The target is a DUF1918 domain-containing protein from Actinomycetes.

Target sequence: MKAQPGDWLVVHSHIEGRHDRRAEILATGPDGEPPFTVRWTDDEHEGLFFPGPDSQILTPAEQAAHARAEAELIDRVQATIGRTTTDR

Starting minibinder sequence: MRRRYAREIFRRMRENGYEFYQWIRRNVPGGEPPGSFEVRSERDLERAMDRHADFFDRVIRAMERRFGRLQ

Predicted structure:
Amino acid sequence: MKAQPGDWLVVHSHIEGRHDRRAEILATGPDGEPPFTVRWTDDEHEGLFFPGPDSQILTPAEQAAHARAEAELIDRVQATIGRTTTDR
Amino acid sequence: MRRRYAREIFRRMRENGYEFYQWIRRNVPGGEPPGSFEVRSERDLERAMDRHADFFDRVIRAMERRFGRLQ
């Protein structure tokens, strides 16, 4: 498993009901090898991360594509809900 | 026993995590953790060591062979 600074880390939960965690990769070892220094998006803490089989690396382009697809889905859902009620 | 080694493992990971990671891969049977973990604090590492006890027991035994036992 290799990464570059600027890539994204997703840690998949195999526990139902738990969300995936996402982090920006800030630093790697030589040749992009682990361990990674990461900043978690949910609490903005930095940590030294040792990846296992539950981890996935995304490029910035892949993360941007995921974010666009998620935003479109949210807009579609909100447009449906917005026709009947407005919620802040 | 694992708690005594947690401080030493944390220090090695913090000081030279890449070299220690590569040493584990070369010298510890099964060389990869069975699941991801983060080293943010000694407490977080202790929790990871409990979750992956067999892996970290192998790490500790390899450390003892290479560096000797902690007091």
């Amino acid at each position: 498993m290799k990464a570059q600074p600027g890539d994204w880390l997703v840690v998949h939960s195999h526990i139902e009901g738990r969300h995936d965690r996402r982090a920006e990769i800030l630093a790697t070892g030589p040749d992009g090898e682990p361990p990674f220094t990461v900043r978690w998006t949910d609490d903005e803490h930095e940590g030294l991360f040792f990846p296992g089989p539950d981890s996935q690396i995304l490029t910035p382009a892949e993360q941007a594509a995921h974010a666009r697809a998620e935003a479109e889905l949210i807009d579609r859902v909100q447009a449906t809900i917005g026709r009947t009620t407005t919620d802040r | 026993m694992r708690r005594r080694y947690a401080r030493e493992i944390f220090r090695r990971m913090r000081e030279n995590g890449y070299e220690f990671y590569q040493w584990i891969r070369r010298n510890v049977p099964g060389g990869e953790p069975p699941g991801s973990f983060e080293v943010r604090s000694e407490r977080d590492l202790e929790r990871a060591m409990d979750r992956h006890a067999d892996f970290f027991d192998r790490v500790i035994r390899a450390m003892e062979r290479r560096f000797g036992r902690l007091q």

Nothing here is measured in a laboratory: every structure and every outcome is a computed prediction.

## Candidate 1: R14T, E38N, V39I

The complex formed with the binder bearing R14T, E38N and V39I is likely tighter than with the starting sequence. On the binder's strand, I39 keeps valine's backbone hydrogen bond to target L48, and its extra carbon lets it pack against L48 as well as F50. N38 preserves the hydrogen bond to target W40, while T14, in the first helix, only grazes L48. Fuller hydrophobic packing may explain the gain, though no mutation is tested alone. All three pass into the parent sequence.

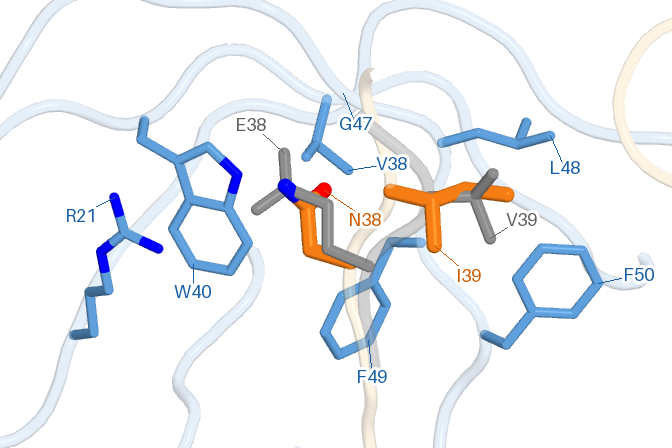
E38N and V39I beside target W40, L48 and F50, with old side chains gray, new ones orange and target residues blue. These views use one predicted model apiece and draw its polar contacts as dashes; a bond that most other predictions lack is treated as absent in the text.

## Candidate 2: Y18A, R40N

Predicted affinity for the target after Y18A and R40N is greatly reduced. Y18, in the binder's second helix, lies against target P30 and E33, whereas alanine reaches only P30. In the loop after the strand, N40 gives up arginine's salt bridge to target D43 and its packing along H45, E46 and G47. Either loss could matter, and neither mutation is kept.

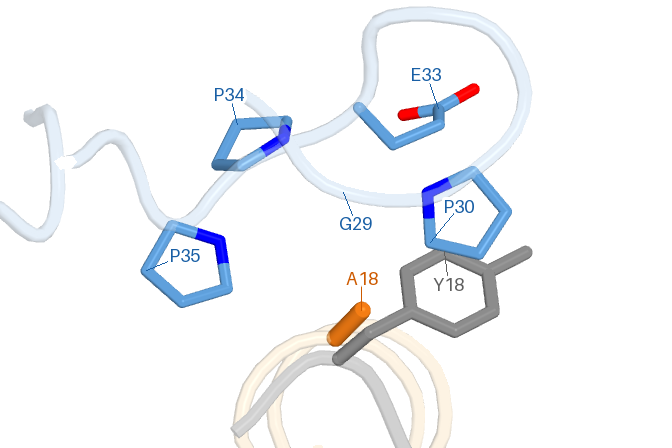
Y18A beside target P30 and E33.

## Candidate 3: F37L, I39V

By the model's reckoning, the variant with F37L and I39V is a much weaker binder than the parent sequence. Both strand positions keep their backbone hydrogen bonds and still touch target F50, but V39 no longer packs against target L48. Two smaller side chains probably cover this hydrophobic patch less fully, even with the strands paired. The parent sequence stands.

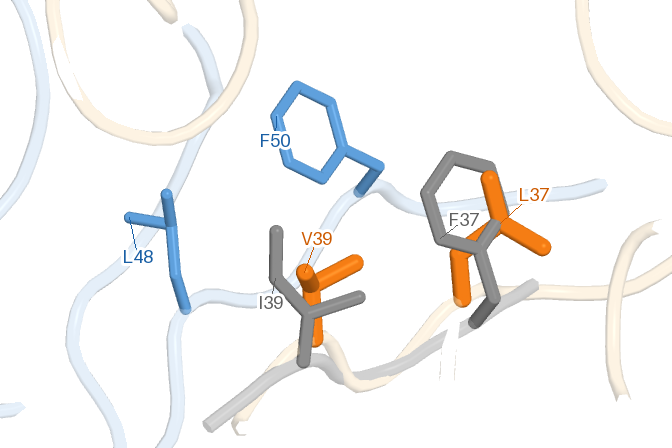
F37L and I39V with target L48 and F50.

## Candidate 4: Y21F, F37L, R40K

Set against the parent sequence, the variant with Y21F, F37L and R40K is predicted to bind far more weakly. Lysine retains the positive charge at binder position 40 but not the salt bridge to target D43. F21 adds contact with target F50, while L37 again removes an aromatic ring from beside it. The cost cannot be divided among the mutations, and all are dropped.

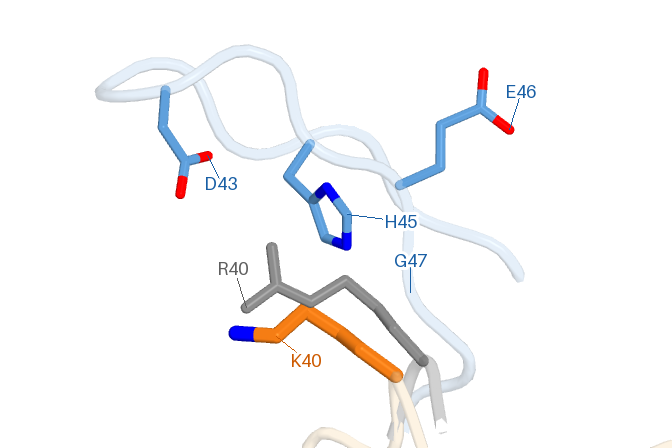
R40K near target D43, H45, E46 and G47.

## Candidate 5: Y21W, P34L

Computationally, the binder carrying Y21W and P34L binds comparably to the parent sequence. In the second helix, W21 keeps tyrosine's contact with target P34 and also reaches F50, while binder Q22 loses its hydrogen bond to target E33. The binder's own loop residue 34 only brushes target P53, as proline or leucine. Small gains and losses may cancel, and the parent sequence is retained.

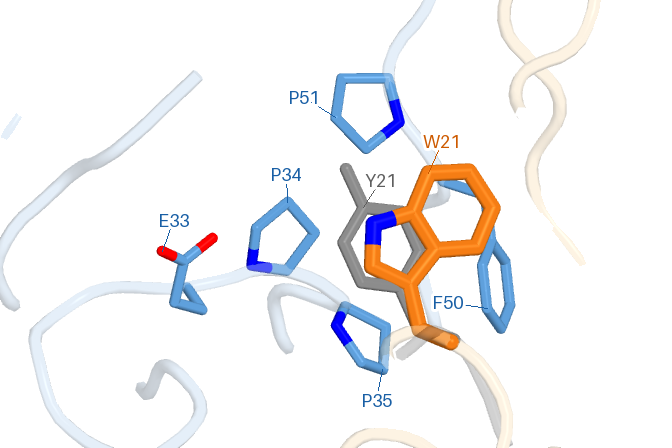
Y21W beside target E33, P34 and F50.

## Candidate 6: F37W, N38D

With F37W and N38D, the complex is likely far looser than with the parent sequence. D38 gains a salt bridge to target R21 and still hydrogen-bonds to W40. W37 stays against target F50, but binder I39 loses its packing against both L48 and F50. The bulky indole may be displacing the isoleucine, at a cost the new charge pair does not repay. Both mutations are discarded.

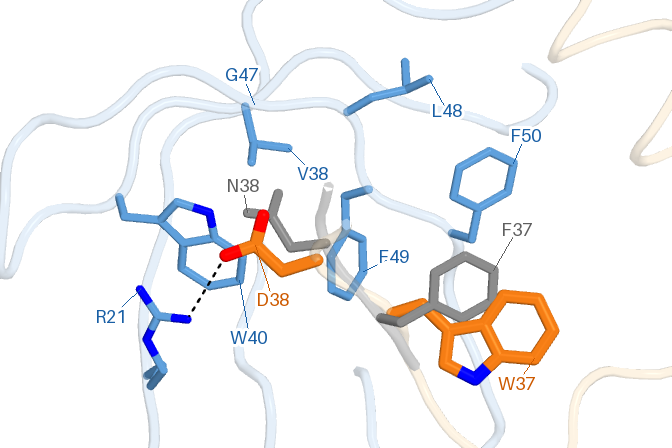
F37W and N38D with target R21, W40, L48 and F50.

## Candidate 7: G35H

Modelled affinity after G35H is sharply reduced. This binder loop residue skims target G52, P53 and D54, and histidine adds only a light touch on F50, while binder I39 loses its packing against target L48. These contacts hardly explain so large an effect. Glycine, which is retained, may allow a backbone turn that a side chain would strain.

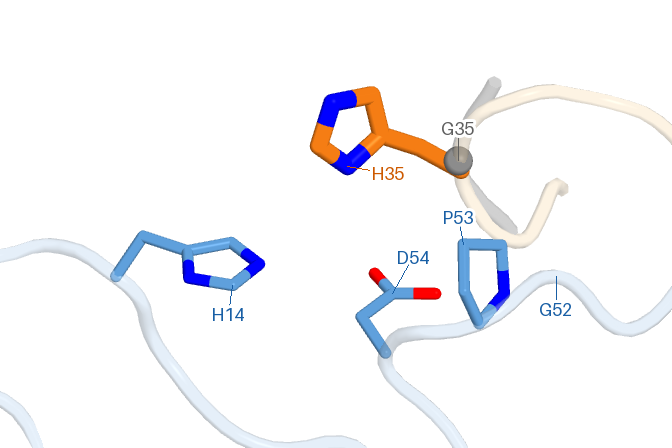
G35H next to target G52, P53 and D54.

## Candidate 8: Y21M

The model rates the Y21M variant a stronger binder than the parent sequence. Tyrosine rests against target P34, whereas methionine lies against target F50. Its flexible, nonpolar chain may fit that ring well enough to outweigh the loss of binder Q22's hydrogen bond to target E33 and binder I39's packing against L48. Contact alone seems insufficient, since F21 and W21 also reach F50 in candidates that bring no gain, albeit alongside other mutations. Y21M joins the parent sequence.

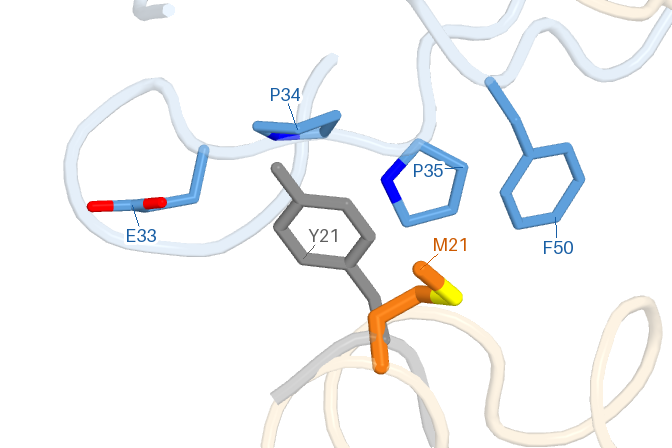
Y21M with target E33, P34 and F50.

## Candidate 9: Y18L, P33A, R40Y

The variant with Y18L, P33A and R40Y, set against the parent sequence, is expected to be a far weaker binder. It cannot be placed reliably on the target, so its contacts are unknown. The mutations remove the ring that meets target P30 and E33, a proline that may stiffen the binder's loop, and the arginine paired with target D43. None is carried forward.

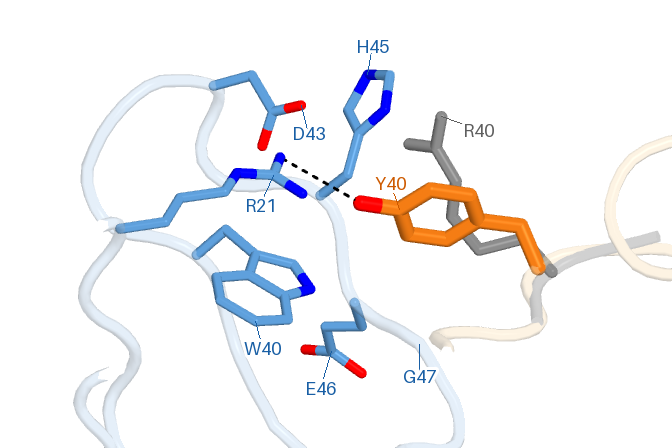
R40Y with target D43, H45 and E46.

## Candidate 10: Q22S, P34Y, F37L

In the computation, the binder carrying Q22S, P34Y and F37L compares very unfavorably with the parent sequence. Binder positions 22 and 34 lose what little contact they have with the target. L37 still meets target F50, but neighboring binder S36 loses its hydrogen bond to target S55. F37L recurs in poorly rated candidates, which makes it a suspect, although it never appears alone. The parent sequence is unchanged.

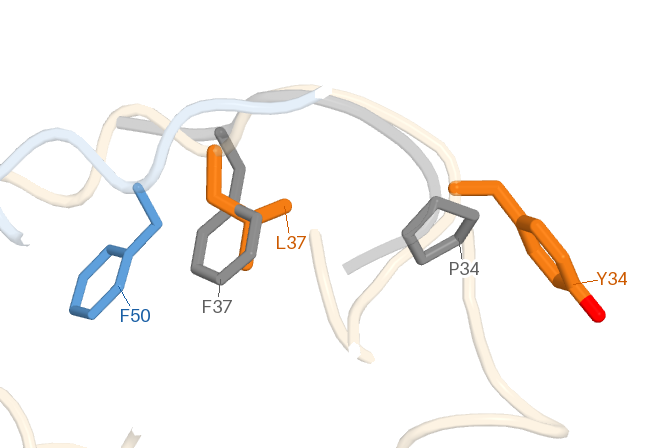
F37L and P34Y with target F50.

## Candidate 11: F37L, N38W, R40K

The binder bearing F37L, N38W and R40K likely forms a much looser complex than the parent sequence does. W38 spreads over target W40, G47 and F49 but lacks asparagine's hydrogen bond to W40. K40 hydrogen-bonds to target H45 in place of arginine's salt bridge and packing. The new contacts apparently cannot offset these losses together with that of the F37 ring, and the candidate is set aside.

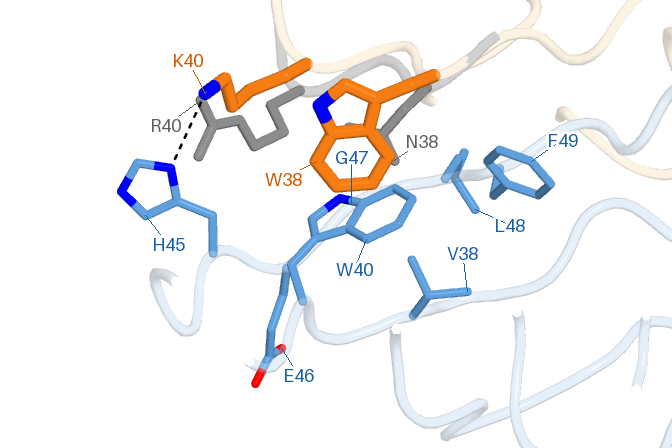
N38W and R40K beside target W40, H45, G47 and F49.

## Candidate 12: G35D, N38E, I39V

After G35D, N38E and I39V, predicted affinity is reduced. The two strand mutations restore starting residues. In the loop, D35 presses a negative charge against target D54, and binder S36 loses its hydrogen bond to the backbone of target G52. The salt bridge from binder R40 to target D43 also disappears. Repulsion at the loop plausibly contributes, and none of the three is kept.

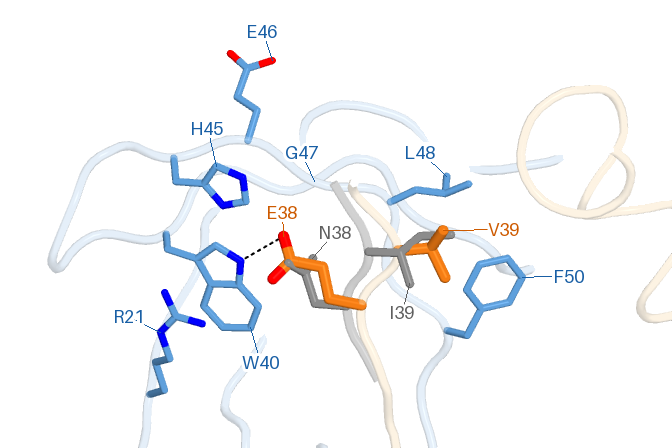
N38E and I39V with target W40, G47, L48 and F50.

## Candidate 13: R40E, F55W

By the model's reckoning, the variant with R40E and F55W binds more strongly than the parent sequence. E40 forfeits the salt bridge and puts a like charge near target D43, yet it hydrogen-bonds to H45 and stays against E46 and G47. Binder I39 also regains its packing against target L48. W55, in the fourth helix, makes no lasting target contact but could act through the binder's fold. Either mutation may be responsible, and both enter the parent sequence.

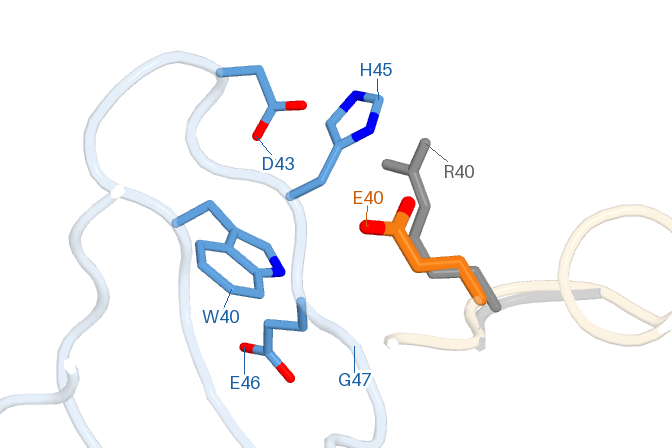
R40E beside target D43, H45, E46 and G47.

## Candidate 14: T14V, S36T, I39E

Set against the parent sequence, the variant with T14V, S36T and I39E is predicted to be a far weaker binder. No dependable bound arrangement emerges, so explanations rest on the old contacts. Binder T14 is peripheral, but I39E would push a charge against hydrophobic target L48 and F50, and S36T adds a methyl group where serine is closely hydrogen-bonded. The parent sequence stays.

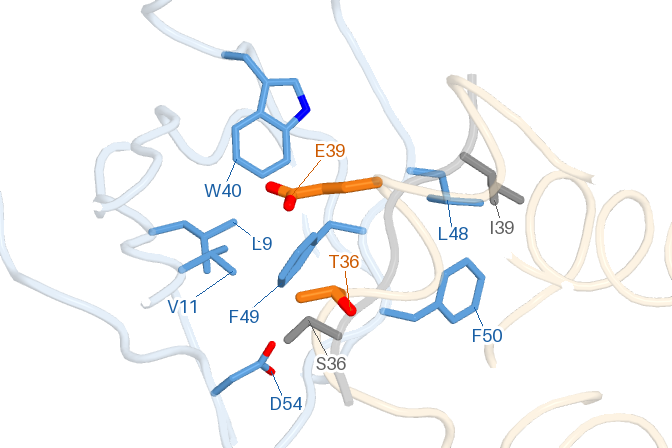
S36T and I39E, laid onto the parent sequence's pose, with target L48, F49, F50 and D54.

## Candidate 15: S36K

Computationally, the binder carrying S36K binds much less favorably than the parent sequence, and its position on the target is uncertain. Serine nestles against target F49 and P51 while hydrogen-bonding to D54, S55 and the backbone of G52. A long, charged lysine probably can neither fit this niche nor replace the hydroxyl's bonds. Serine is kept.

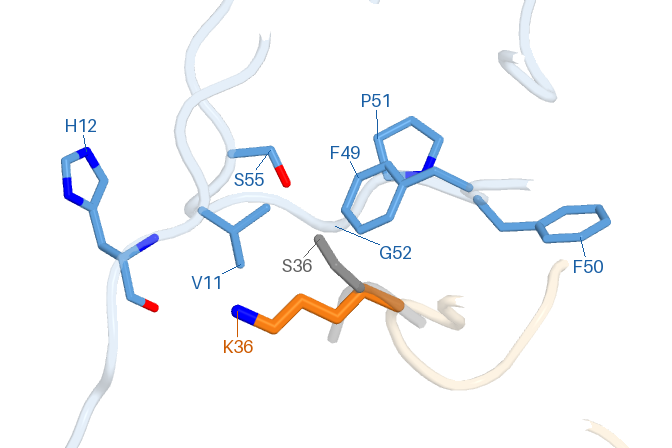
S36K with target F49, P51, G52 and S55.

## Candidate 16: T14S, S36T, F37T

The complex with the binder bearing T14S, S36T and F37T is likely far looser than with the parent sequence. Again the model finds no convincing placement. Binder T14 has little contact to lose, but T36 may crowd the serine's niche, and T37 would offer target F50 a small polar group in place of a ring. None is adopted.

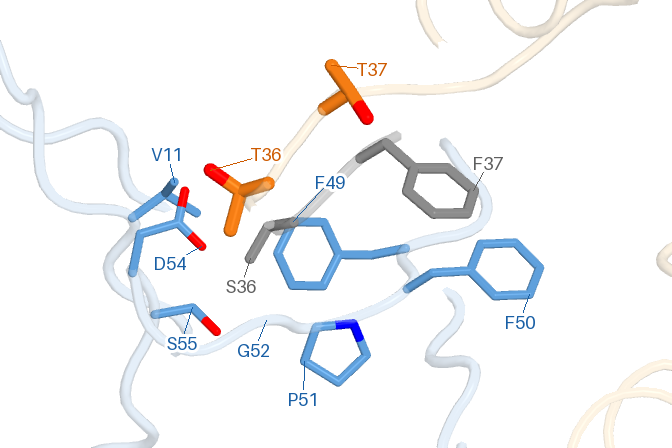
S36T and F37T, laid onto the parent sequence's pose, with target F49, F50, D54 and S55.

## What the target asks of a binder

The best design is candidate 13, which carries R14T, Y21M, E38N, V39I, R40E and F55W. It is predicted to bind far better than the starting sequence, and its interface is modelled with confidence.

Final sequence: MRRRYAREIFRRMTENGYEFMQWIRRNVPGGEPPGSFNIESERDLERAMDRHADWFDRVIRAMERRFGRLQ

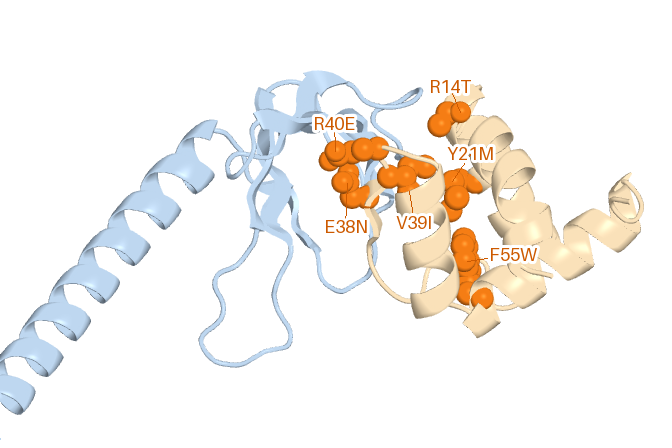
The final complex, with the target pale blue, the binder pale orange and side chains that differ from the start as orange spheres.

The predictions favor a binder strand that pairs with the target's, through backbone hydrogen bonds from positions 37 and 39 to target F50 and L48. They also favor well-fitted nonpolar side chains around target F50, supplied by binder M13, M21, F37 and I39. Every candidate that replaces F37 or I39 fares worse, though always with other mutations present.

Before the strand, the preferred binder residues are small: glycine at 35, and serine at 36 to bond with target G52, D54 and S55. Binder position 38 suits a hydrogen-bonding partner for target W40, such as asparagine, and Y18 covers target P30 and E33. At binder position 40, glutamate bonded to target H45 is favored in company with W55, so a salt bridge to target D43 appears dispensable.

The predictions argue against bulk or charge at binder positions 35 and 36, exchanging the phenyl ring at 37, and shrinking or charging residue 39. They do not reward a new salt bridge when it comes with poorer packing around target L48 and F50.